Scientist: The target is the exodeoxyribonuclease 7 small subunit from Chlamydia felis: MEEIPFENAMERLEEIVDLMNQPSTSLDSSLKLYEEADALMRICESRIRKAEDRVRELSERRNETLLSEEESFAH

The starting design is an 82-residue minibinder: MSELEKVIAEIKKLPGNEAALEFAEEVKEAQEHSAGDPDHAEKIARAAVEVLKMHRDILRLYDEVIQILEKNKGIKYGGLNQ

This is the structural model for those sequences.
Amino acid sequence: MEEIPFENAMERLEEIVDLMNQPSTSLDSSLKLYEEADALMRICESRIRKAEDRVRELSERRNETLLSEEESFAH
Amino acid sequence: MSELEKVIAEIKKLPGNEAALEFAEEVKEAQEHSAGDPDHAEKIARAAVEVLKMHRDILRLYDEVIQILEKNKGIKYGGLNQ
């Protein structure tokens, strides 16, 4: 997985869209731009999944701390 | 309408939204489990909004890429080779 910020990946994706829209862009160039866009999309999806995991950890950590206090008290 | 509800509504309009909506349901369940602690529920909502905005933004751009490819492939016969 590459370590570029999500915002930088989004900026490159916007640039790719602009380049693909240019009339002078050949089919071969458009396919190469799509391949780069696809790779950036996968990087972004990985970053999104990691961000989701942090939200899950936030939710679970609060509950685990509460449960841990109850168990400690009971012991 | 809360910010969480607003971003979910935006995502519902976009193709390929299944993973984002699954996460949104997961967040709703987590908030229900935190109903006795409103500060914790709010922290969950704030963090989830940021993740859902990432989903929304990437879905919008991907849709644009696909639309351009379809336009270029669909016009190839009539436009680019003449």

How does it sit?

Colleague: Its third helix lies along the target's helices, running from target Leu58 and Arg62, past Ile48 and Met41, to Met20 and Tyr34. Binder Glu26 and Asp37 form salt bridges with target Arg56 and Arg62, respectively. All structures and outcomes here are computed, with no experimental confirmation. Each trial alters the template, the best design so far.

Scientist: Is binding impaired by H40D with K43Y?

Colleague: Probably, the prediction says. Binder His40 rests against target Leu58 and Arg62, while the shorter aspartate keeps only Arg62, and binder Asp37 loses its salt bridge. The new tyrosine, like the lysine, only grazes target Leu58.

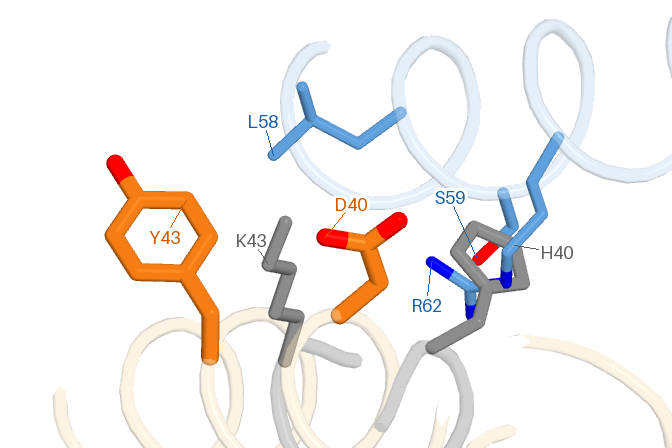
H40D and K43Y, with old side chains gray, new ones orange, and target Leu58, Ser59 and Arg62 blue. These views use one predicted model apiece and draw its polar contacts as dashes; some don't hold up in repeat predictions, and the text doesn't count them.

Scientist: Do H40E and H55D improve complementarity at the interface?

Colleague: No, predicted binding worsens. Binder Glu40 also loses target Leu58. Binder His55 hydrogen-bonds to target Glu52, whereas aspartate puts a negative charge beside that acid, plausibly repelling it.

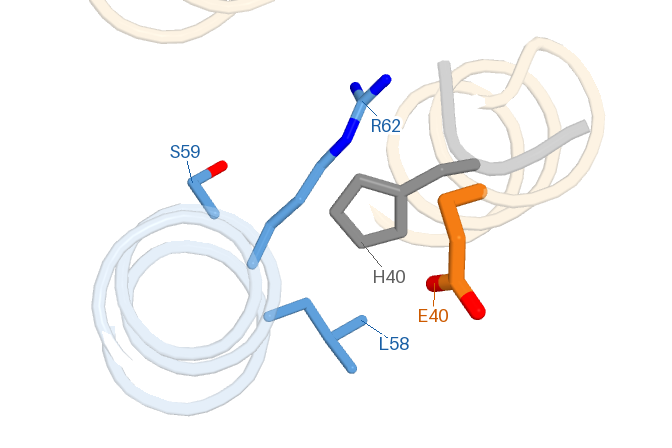
H40E beside target Leu58, Ser59 and Arg62.

Scientist: Can I order H40L, I44L, A47Y and V65S together without worrying about losing binding?

Colleague: No, binding is expected to drop. The binder sits differently, with its Leu44 against target Ala51 and Glu52 instead of Leu58 and Ser59, and its Tyr47 against target Phe6 and Ile48. Small, polar Ser65 gives up valine's packing against target Met20 and Tyr34. No single substitution can be blamed.

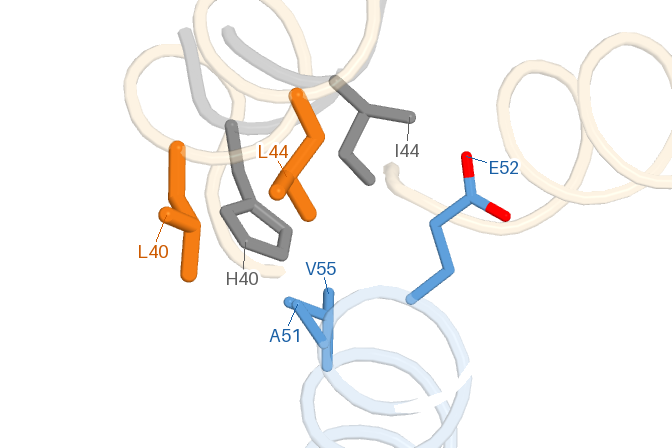
I44L and H40L near target Ala51, Glu52 and Val55, with the old binder laid onto the new pose.

Scientist: Tag the Y62I, I68A variant: better, worse or tie.

Colleague: Better, as modelled, so it becomes the template. Binder Ile62 keeps tyrosine's contact with target Met41, and Ala68 keeps target Met20 but loses Val17 and Asn21. Binder Ile58 gains target Ile48, though the contacts don't clearly explain the improvement.

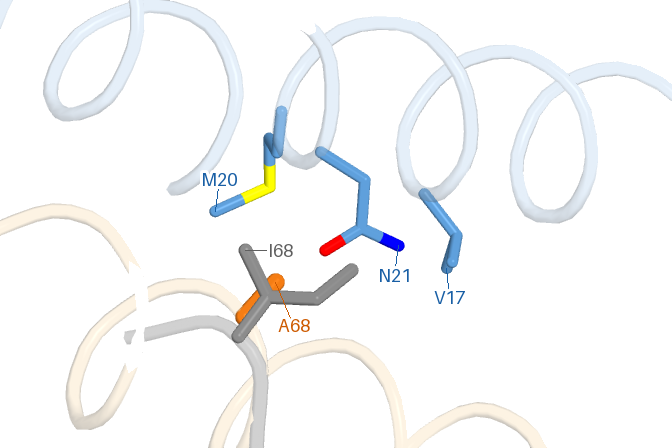
I68A beside target Val17, Met20 and Asn21.

Scientist: I wonder whether I62Y with V65I makes a weaker binder.

Colleague: Not weaker, just about equivalent in the prediction, so the template stays. Binder residue 62 meets target Met41 either way. The larger Ile65 trades target Ala37 and Met41 for Val17, perhaps an even exchange of hydrophobic contacts.

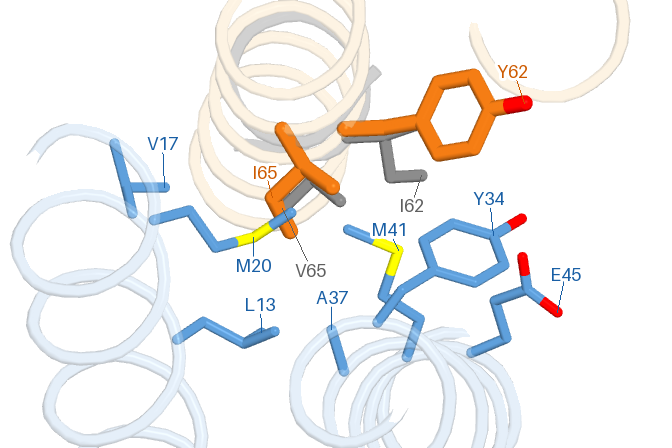
V65I and I62Y with target Val17, Met20, Tyr34 and Met41.

Scientist: Should V65I with K73Y go into the affinity-maturation round?

Colleague: Optional; predicted binding seems unaffected, and neither is kept. Binder Tyr73 retains lysine's hydrogen bond to the target's Thr25 backbone and adds others to target Ser26 and Ser30. Binder Ile65 loses target Tyr34, Ala37 and Met41, so gains and losses may cancel.

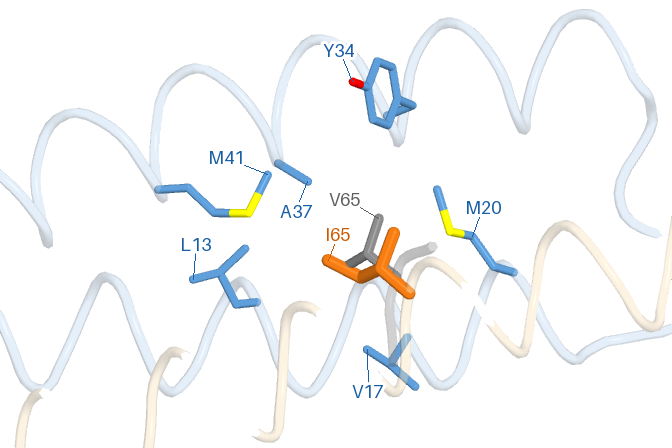
V65I among target Val17, Met20, Tyr34 and Ala37.

Scientist: Is binding impaired by F23Y, S34H, H55Y and L61H?

Colleague: Yes, severely, by prediction. In the template, binder Phe23 covers target Val55, His55 bonds to target Glu52, and Leu61 lies against target Met10 and Leu13. Added polarity or bulk may disrupt these fits, but the variant cannot be placed reliably enough to tell.

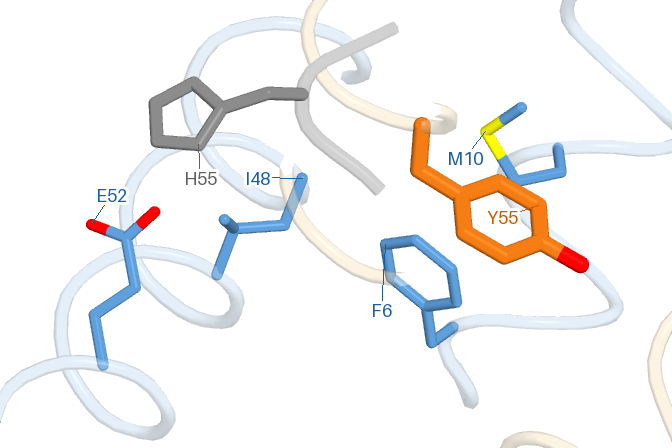
H55Y with target Phe6, Met10, Ile48 and Glu52.

Scientist: Do I66H and K73Y improve the fit to the target?

Colleague: No, computed binding is essentially unchanged, and the template stands. Binder His66 brushes target Tyr34, where isoleucine makes no lasting contact. Binder Tyr73 exchanges lysine's hydrogen bond for packing against target Leu27 and Leu31.

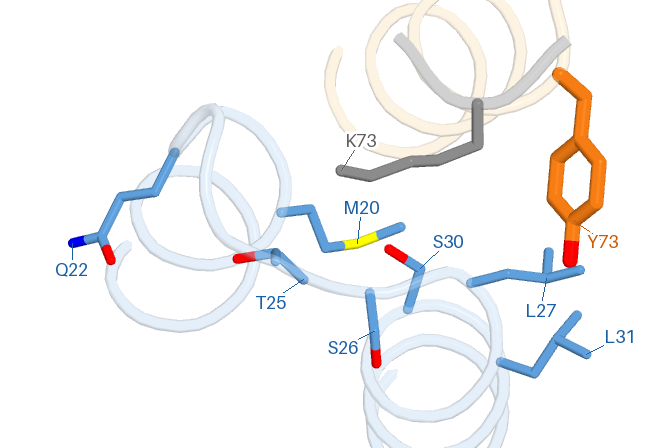
K73Y near target Thr25, Leu27, Ser30 and Leu31.

Scientist: Can I safely order I58S with Y77V?

Colleague: No, predicted binding probably drops. Binder Ile58 fills a hydrophobic patch of target Met10, Met41, Cys44 and Ile48, which serine hardly reaches here. Binder residue 77 stays off the interface, so that lost packing may be the cost in this template.

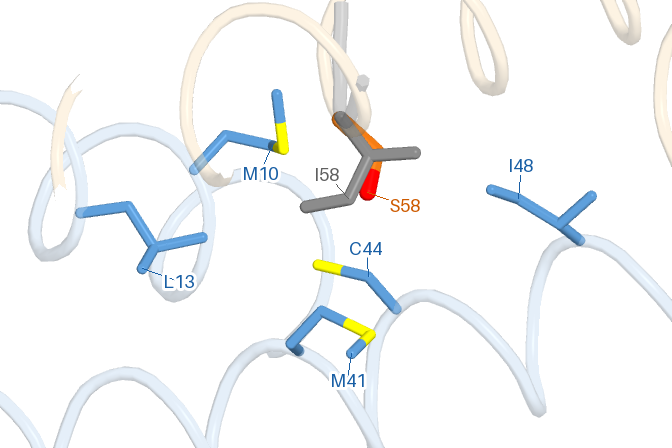
I58S facing target Met10, Met41, Cys44 and Ile48.

Scientist: Better, worse or tie for A30T, D37M, V51R and L80W?

Colleague: Far worse, as computed. Binder Met37 cannot make aspartate's salt bridge to target Arg62. Arginine replaces the compact binder Val51 opposite target Ala51, and its bulk may explain why the binder shifts.

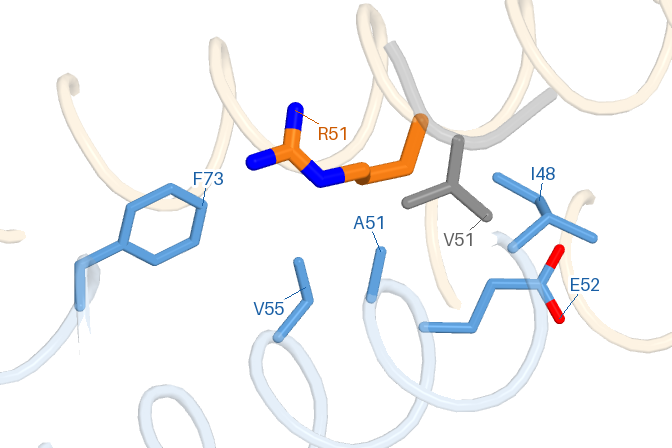
V51R near target Ile48, Ala51 and Phe73.

Scientist: Might you tell me whether H40E, A47I, V51G and N72L weaken the binder?

Colleague: Yes, it is predicted to be much weaker. Binder Glu40 scarcely reaches target Leu58 and Arg62, Gly51 has no side chain to cover target Ala51, and Leu72 loses asparagine's hydrogen bond to target Asn21. New packing of binder Ile47 against target Arg54 and Val55 apparently cannot compensate.

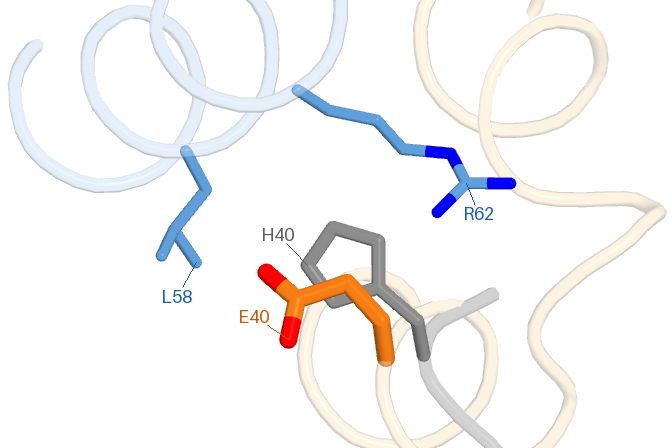
H40E near target Leu58 and Arg62, with the old binder laid onto the new pose.

Scientist: Should I58S, I62Y, I66H and K73Y go into affinity maturation?

Colleague: Yes; together they boost predicted binding and give the new template. Binder Tyr62 keeps target Met41 and adds a hydrogen bond to target Asp38, while His66 gains one to target Tyr34. Binder Ser58 retains target Met41 and Cys44, and Tyr73 only skims target Leu27. Each substitution appears earlier without a gain, so context seems to matter; perhaps the small serine lets the helix settle differently.

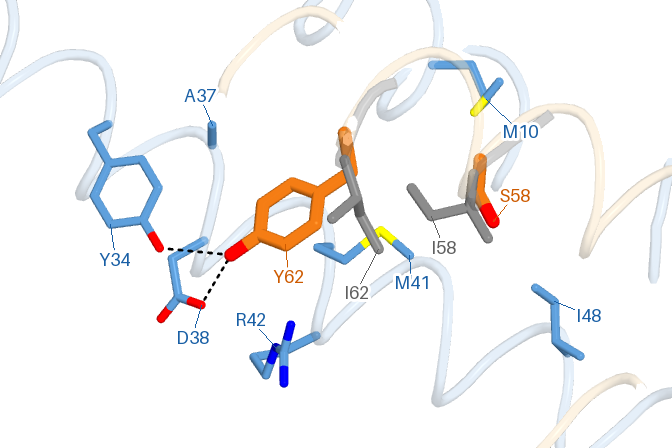
I58S and I62Y with target Tyr34, Asp38 and Met41.

Scientist: Do E26W, A48I, D57Y and K71T impair binding?

Colleague: Yes, the predicted loss is large. Tryptophan cannot reproduce binder Glu26's salt bridge to target Arg56, and the other three positions sit at the interface's fringe. No dependable arrangement emerges, so the cause is uncertain.

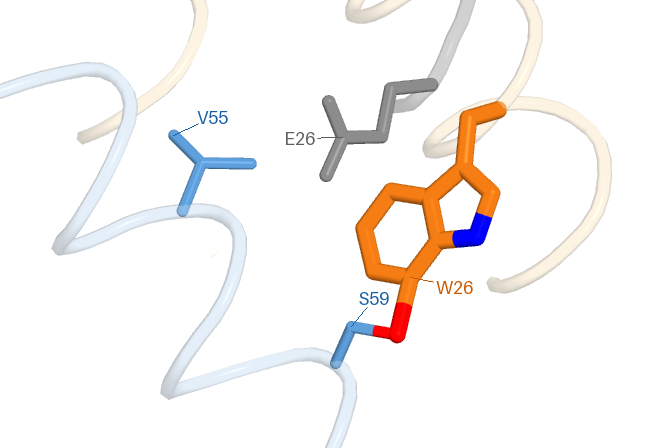
E26W near target Val55 and Ser59, with the old binder laid onto the new pose.

Scientist: Does E26A with M54L improve complementarity?

Colleague: No, modelled binding worsens sharply. Binder Ala26 loses the salt bridge and packing with target Arg56. Branched Leu54 keeps target Phe6 and Ile48 but loses methionine's reach to target Ala51. The salt bridge may well matter, though no trial isolates it.

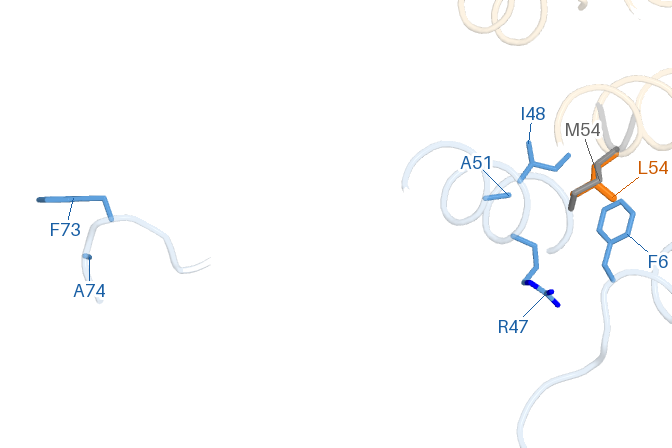
M54L beside target Phe6, Ile48 and Ala51.

Scientist: Can I order H33K with A68I without risking binding?

Colleague: Yes, predicted binding improves slightly, and both are kept. Binder Ile68 reaches beyond target Met20 to regain Val17 and Asn21, while residue 33 makes no lasting contact either way. The packing may help here, but alanine belongs to an earlier improvement, so larger is not always better.

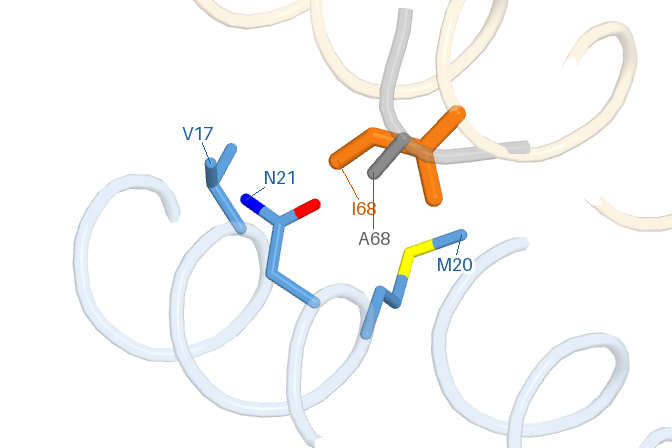
A68I beside target Val17, Met20 and Asn21.

Scientist: Which design is best overall?

Colleague: This last one, predicted to bind far better than the start. It carries H33K, I58S, I66H and K73Y: MSELEKVIAEIKKLPGNEAALEFAEEVKEAQEKSAGDPDHAEKIARAAVEVLKMHRDSLRLYDEVHQILEKNYGIKYGGLNQ

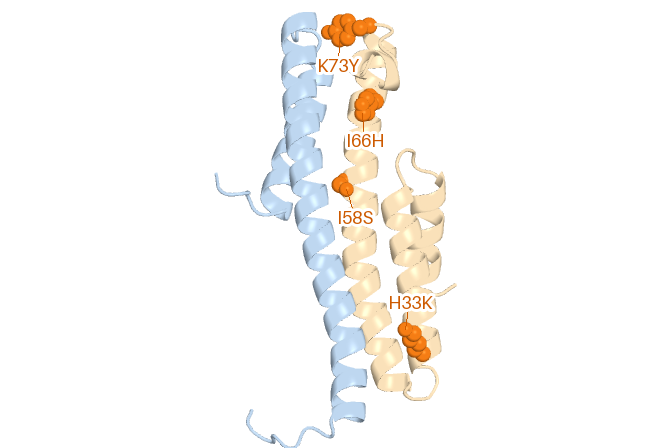
The final complex, target pale blue and binder pale orange, with side chains that differ from the start as orange spheres.

Scientist: What does this target want from a binder?

Colleague: The predictions favor a long hydrophobic face, with binder Phe23, Val51, Met54, Leu61, Val65, Ile68 and Leu69 covering the target from its Val55 to its Met20. They also favor matched polar partners: binder Glu26 for target Arg56, His40 for target Ser59 and Arg62, and His55 for target Glu52. Binder Tyr62 and His66 suit target Asp38 and Tyr34 when accompanied by binder Ser58 and Tyr73.

Because substitutions come in groups, the warnings are inferences. On the binder, the predictions disfavor acids at 40 or 55, removing the acid at 26, arginine or glycine at 51, and polar residues at 61 or 65.